Reshaping a nanobody against a Brevibacillus RHS repeat protein

A protein surface that mixes oily and polar groups asks two things of a binder: it must cover the hydrocarbon closely, and it must supply partners for the polar atoms it takes away from water. This site on an RHS repeat protein from Brevibacillus posed that problem, with strands rich in aromatic and aliphatic side chains beside loops carrying amides, lysines and glycines. Every structure and binding outcome described here was computed, and none was measured.

The target sequence, possibly one domain of the protein, was: NIQTDRFGKVTDKEVTDGSTFQRWTLRYDANGQLVYLRDPENNVNEYGYDGLGNLVTVVENGTTSAVYTYNALSWKLSEKNPETKAEQYTYDKNGSVKTFQDKNGVLFS

The starting nanobody was: DVQLVESGGGLVQPGGSLRLSCAASESISRNDAMAWYRQGPGEQRELVAVIIGQDYTLYADSVKGRFTISRDNAKNMVYLLMSNLRPEDTAVYYCNRLGFEPWGQGTQVTVSS

This is the structural model for those sequences.
Amino acid sequence: NIQTDRFGKVTDKEVTDGSTFQRWTLRYDANGQLVYLRDPENNVNEYGYDGLGNLVTVVENGTTSAVYTYNALSWKLSEKNPETKAEQYTYDKNGSVKTFQDKNGVLFS
Amino acid sequence: DVQLVESGGGLVQPGGSLRLSCAASESISRNDAMAWYRQGPGEQRELVAVIIGQDYTLYADSVKGRFTISRDNAKNMVYLLMSNLRPEDTAVYYCNRLGFEPWGQGTQVTVSS
């Protein structure tokens, strides 16, 4: 079964195999962006966005698992995960990646 | 009303690869969560992969490490790259926004020697 909020976005999703009942729960903000996801194992993910709709935070089971930053053109500048160095990007004027720093801190040009 | 058309399925041998495509009739918002589902013979539909935003992804345990979901918002496309395919991956594959029932006929993937 599927339930929706007042904007028509799905708020619950149920899957069954005849002997097992599984439920996904989805919630959206007023701008239609997915902010909450619970899977049948009760893992809860929460999502945050900037004013342009870019995903900026992911919280998994109460712990921040990713943080993203972007420039004014919505090109990703960084991604930070627990226990690694941030990935970081720079761009040329055409939007091609100019440099990339990986999760080990190694810089590529 | 967004129409989604799946393609790229076919017959492939175990260990092989396929790339599925999902074409949308109108722009898919950067913040829409997009998903691939599958339904095997005599089975319930299951969620296979989700992409949220540009590159945040989630996968069913059965396909982790073998399948990759991606999107190209400029082309209104969502993809599922499937590698190291197994007979149990045999199913009709559907795409849609996460939480919406599949609309199309899907695309059949058959993994058989």

Residues are numbered sequentially along each chain, without an antibody numbering scheme. All swaps were in the binder, and each variant was built on and compared with the baseline, the best design up to that point.

Y56G+G99Y was predicted to diminish binding greatly. In CDR2, the binder's Y56 had rested against target Y47, L55 and V58 and hydrogen-bonded to target N45 and E60, none of which a glycine could reproduce. In CDR3, G99 had only grazed target V10, K13 and L26, and a tyrosine may have been too bulky there. The variant could not be placed reliably on the target, and either swap could have been responsible.

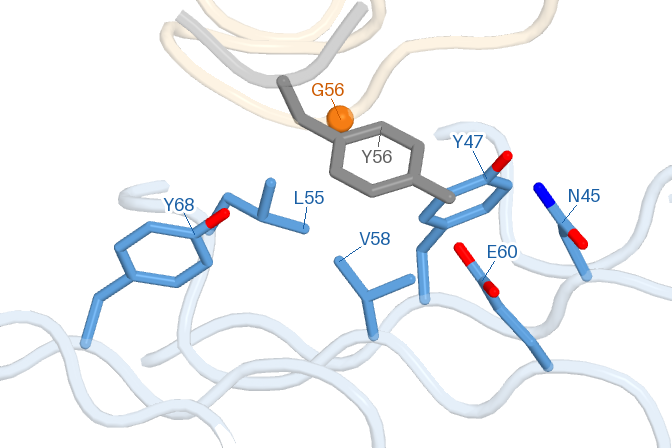
Y56G near target N45, Y47, L55, V58 and E60, with the old side chain gray, the new one orange and target residues blue. Each close-up shows one of several predicted models, with close polar atoms joined by dashes; the text counts only contacts that most of the models share.

L58Q+L98W was a far poorer predicted binder. The binder's L58, in CDR2, had lain lightly against target L37, N45 and Y47. Its L98, in CDR3, had pressed on target L26 while its backbone hydrogen-bonded to target Y28. No dependable complex emerged, perhaps because glutamine brought polarity to a partly oily patch or because tryptophan outgrew the leucine's space.

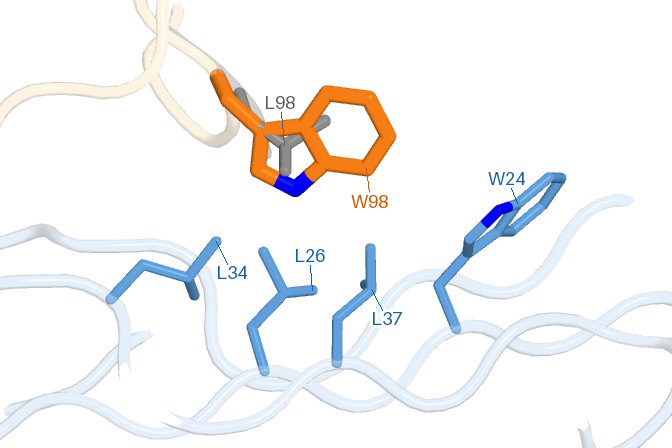
L98W beside target W24, L26, L34 and L37.

With R30S+L58N, predicted binding was much weaker. In CDR1, serine shortened the arginine that had hydrogen-bonded to target N54, while asparagine put an amide in place of the binder's L58. The model found no convincing arrangement, and the pairing left the cause unresolved.

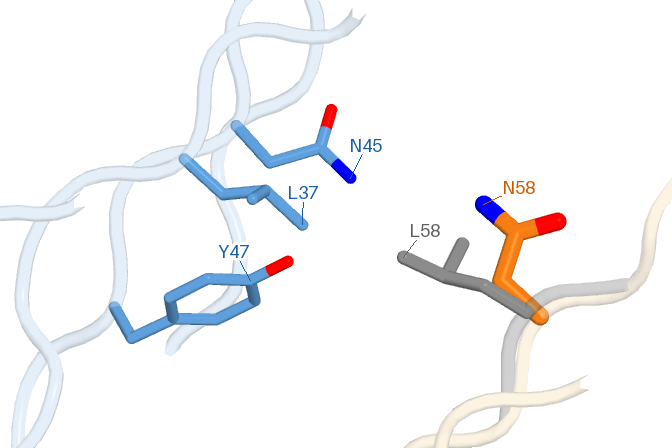
L58N near target L37, N45 and Y47, with the variant laid onto the earlier design's pose.

R30G alone left predicted binding essentially unchanged. The hydrogen bond to target N54 disappeared, glycine made no lasting contact, and the binder's framework Q44 stopped leaning on target D17. The arginine therefore seemed dispensable, which cast suspicion on L58N in the previous pair, although serine itself was never tested alone. The starting design remained the baseline.

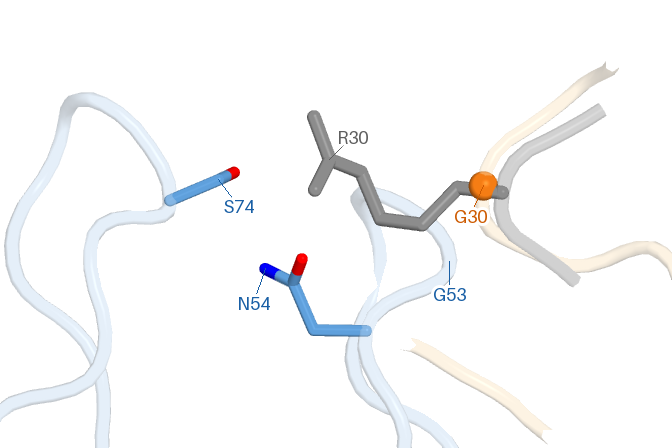
R30G beside target G53, N54 and S74.

Y56S+L98F was predicted to be severely damaging. Serine kept a hydroxyl but lacked the tyrosine's reach and the ring that had covered target Y47, L55 and V58. Phenylalanine replaced the leucine against target L26 with a wider, flatter group. With no trustworthy structure, the lost cover could not be distinguished from possible crowding.

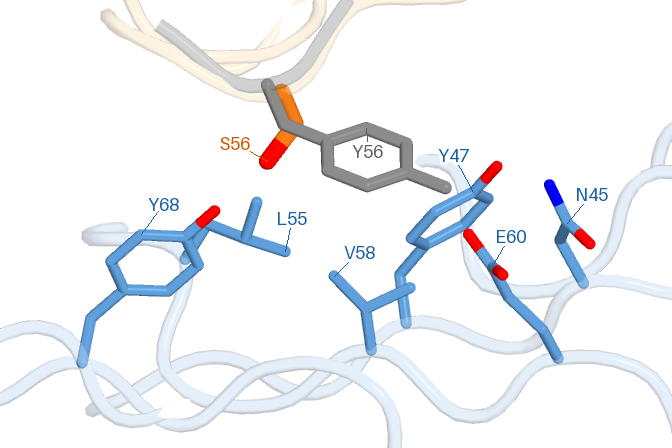
Y56S among target N45, Y47, L55, V58, E60 and Y68, with the variant laid onto the earlier design's pose.

I52T was predicted to impair binding sharply. This CDR2 isoleucine had nestled against target L34 and Y47, and the threonine variant had no well-defined place on the target. Threonine branches at the same carbon as isoleucine but is shorter and carries a hydroxyl, so the patch probably needed a larger, wholly nonpolar partner.

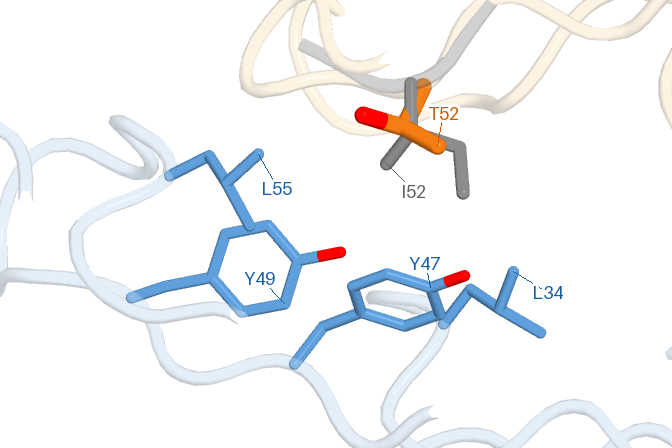
I52T near target L34, Y47, Y49 and L55, with the variant laid onto the earlier design's pose.

L98I was predicted to be tolerated, with no clear gain. The binder shifted, and isoleucine lay against target Y28 and L34, where leucine had contacted L26 and made a backbone hydrogen bond to Y28. The binder's Y56 gained a hydrogen bond to target Y47, while its N31 lost hold of target Q33 and its Q44 left target D17. An aliphatic group of the same size apparently allowed a different but comparable fit. The swap was not kept.

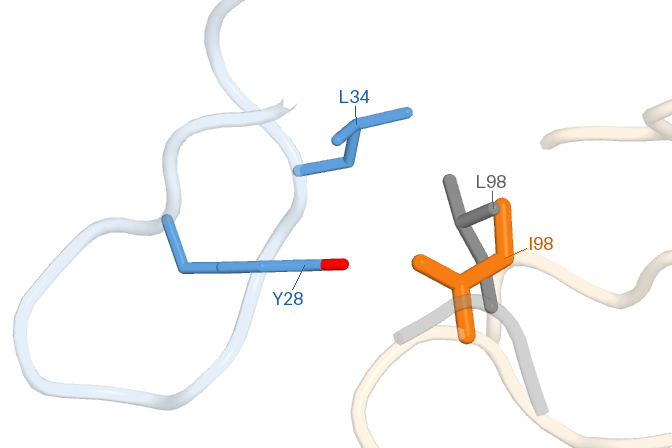
L98I against target Y28 and L34, with the old binder laid onto the new pose.

Y56H was predicted to improve binding. Histidine stayed against target L55 and V58 and formed a hydrogen bond to target Y68. It gave up the tyrosine's contact with Y47 and its bonds to N45 and E60, and the binder's Q44 lost contact with target D17. The compact ring may have covered the aliphatic patch while placing a nitrogen well for the Y68 hydroxyl, suggesting that the fit of contacts mattered more than their number. This variant became the baseline.

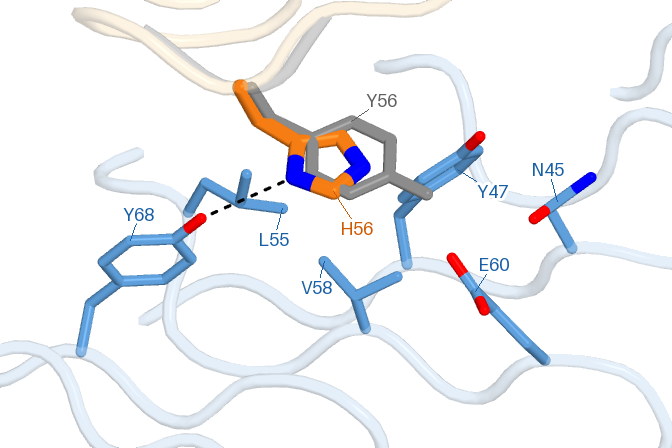
Y56H among target N45, Y47, L55, V58, E60 and Y68.

Adding G53M+L98Y made a much poorer predicted binder. The binder's G53, in CDR2, had skimmed target L55, and methionine may have crowded that spot or strained a turn suited to glycine. Tyrosine placed a bulky ring where leucine had met target L26. No reliable complex resulted. Aromatics at position 98 had repeatedly accompanied large predicted losses, but always alongside another swap.

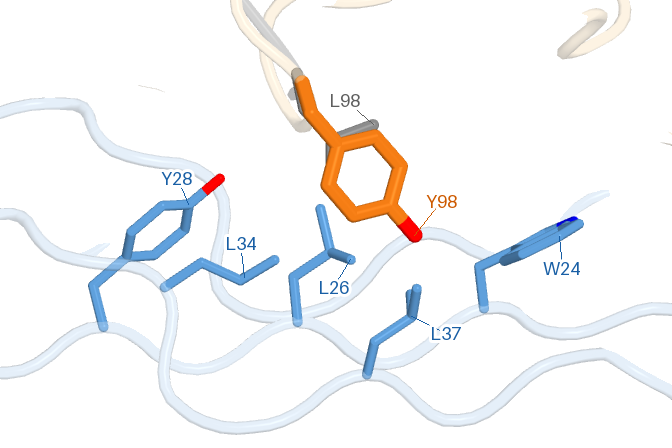
L98Y near target W24, L26, Y28, L34 and L37, with the variant laid onto the earlier design's pose.

H56W+F100Y was predicted to diminish binding drastically. Tryptophan enlarged the ring that had fitted against target L55 and V58 and bonded to target Y68. In CDR3, tyrosine added a hydroxyl to F100, which in this baseline rested on target K9. Crowding at position 56 was plausible, but the variant docked too uncertainly to confirm it or to clear F100Y.

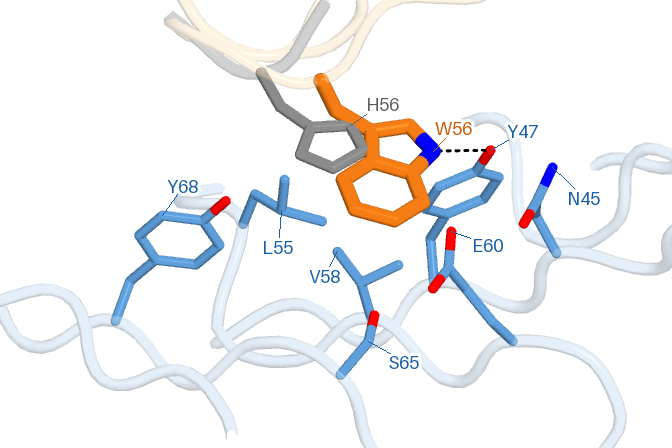
H56W among target N45, Y47, L55, V58, E60, S65 and Y68.

Predicted binding was weaker with F100L. Phenylalanine had lain against target K9, whereas leucine only brushed target G8 and V10. The hydrogen bonds from the binder's N31 to target Q33 and from its L98 backbone to target Y28 also vanished. The broad ring may have helped seat CDR3, so that replacing it loosened contacts elsewhere.

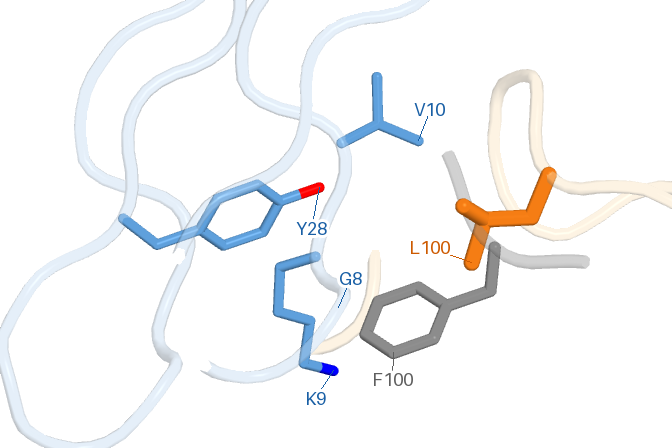
F100L beside target G8, K9, V10 and Y28.

L98G was predicted to be highly damaging. It removed the side chain that had met target L26, and the model no longer settled on a credible complex. Glycine can still make backbone hydrogen bonds, so the likely costs were lost hydrophobic contact and a floppier loop. Together with L98I, this pointed to a need for a medium-sized nonpolar group.

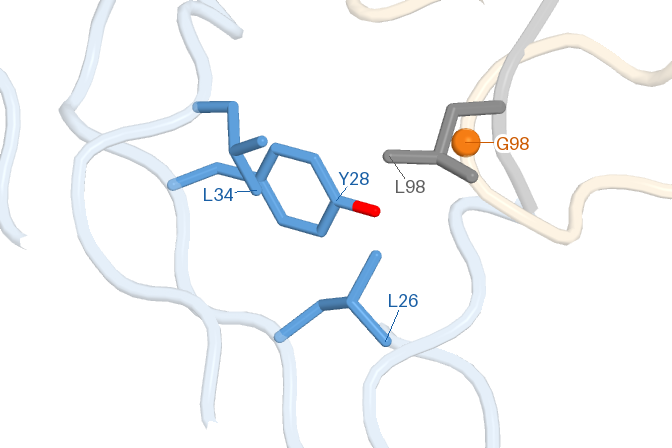
L98G near target L26, Y28 and L34.

D55G+E101R was predicted to impair binding heavily. In CDR2, D55 had formed a salt bridge with target K76, despite lying near the like charge of target E79. In CDR3, E101 had made only glancing contact with target I2. Losing both acids and adding an arginine may have suited this lysine-bearing site poorly, but there was no dependable structure, and neither swap was isolated.

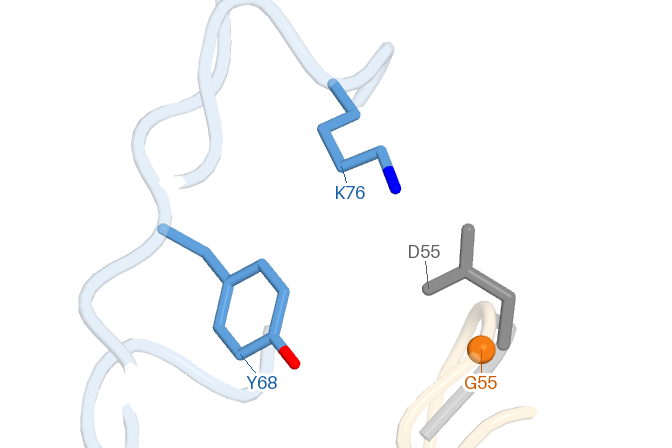
D55G beside target Y68 and K76.

N31R+G99S was predicted to boost binding. In CDR1, the binder's N31 had hydrogen-bonded to target Q33 and touched target G53. Arginine kept those interactions, lay along target N31 and Q33, and reached the backbone of target G51 with a hydrogen bond. In CDR3, G99 had merely grazed target V10, L26 and Y28. Serine hydrogen-bonded to target K9, fitted against K9 and Y28, and made a backbone-to-backbone hydrogen bond with V10. The binder's R30 also settled against target G53 and N54, and its E101 against target I2. Both swaps gained contacts, so neither could take sole credit, and both entered the baseline.

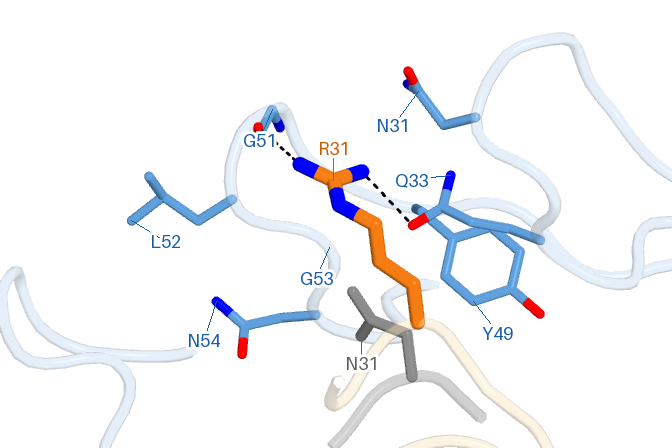
N31R beside target N31, Q33, Y49, G51, L52, G53 and N54.

R30L made no appreciable difference to predicted binding. Arginine had lain against target G53 and N54 and hydrogen-bonded to N54 and the backbone of target L52, while leucine only skimmed G53 and N54. As with R30G, visible contacts proved expendable, perhaps because water could satisfy those polar groups equally well. The baseline kept R30.

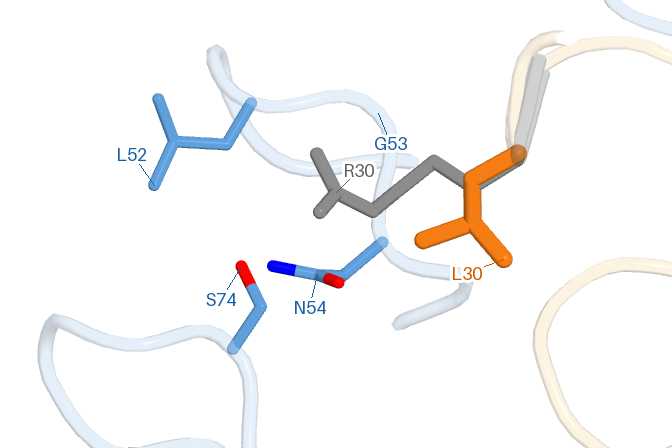
R30L beside target L52, G53, N54 and S74.

R31K was a poorer predicted binder. Lysine still touched target G53 but lost the arginine's contact with target N31 and Q33 and its hydrogen bonds to Q33 and the G51 backbone. The binder's R30 gained a bond to target S74 but lifted off G53 and N54, and its E101 left target I2. Since the charge was unchanged, arginine's flat guanidinium group, which donates hydrogen bonds in several directions, was probably what suited this loop.

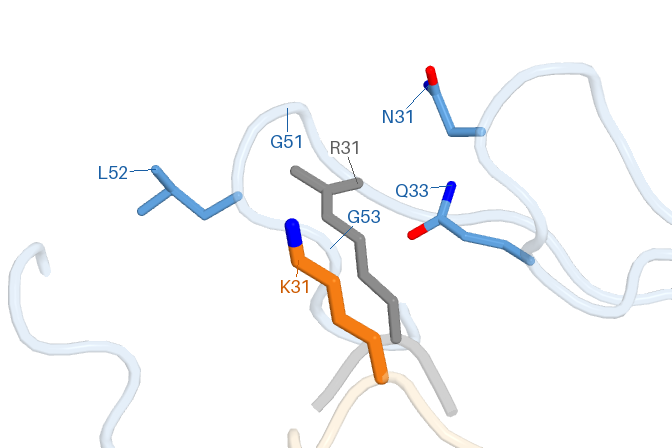
R31K near target N31, Q33, G51, L52 and G53.

The best design overall carried N31R+Y56H+G99S. It was a far better predicted binder than the start, although its modelled interface was only moderately confident.

Its sequence was: DVQLVESGGGLVQPGGSLRLSCAASESISRRDAMAWYRQGPGEQRELVAVIIGQDHTLYADSVKGRFTISRDNAKNMVYLLMSNLRPEDTAVYYCNRLSFEPWGQGTQVTVSS

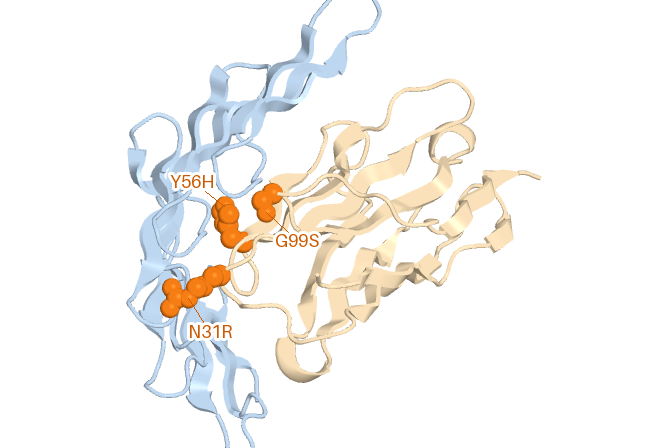
The whole final complex, with the target pale blue, the binder pale orange and side chains that differ from the start shown as orange spheres.

Against this target, the predictions favored nonpolar anchors of the right size surrounded by well-placed hydrogen bonds. The clearest anchors were isoleucine at binder position 52, against target L34, Y47 and L55, and leucine at 98, against target L26, where isoleucine also served in a shifted pose. Histidine was preferred at 56, covering target L55 and V58 and bonding to Y68. Arginine at 31 suited the target's Q33 and G51 backbone, and, introduced with it, serine at 99 engaged target K9, V10 and Y28. Phenylalanine was preferred to leucine at 100, while position 30 was permissive.

The final model also paired the binder's D55 with target K76 and its E101 with target K13, and its framework Y37, Q44 and L47 met target K13, V15 and W24 respectively, though none of these was tested singly. The predictions argued most directly against threonine at 52, glycine at 98, lysine at 31 and leucine at 100. On the weaker evidence of paired swaps, they also discouraged aromatics at 98, tiny or oversized residues at 56, amides at 58, bulk at 53 or 99, and removal of the acids at 55 and 101.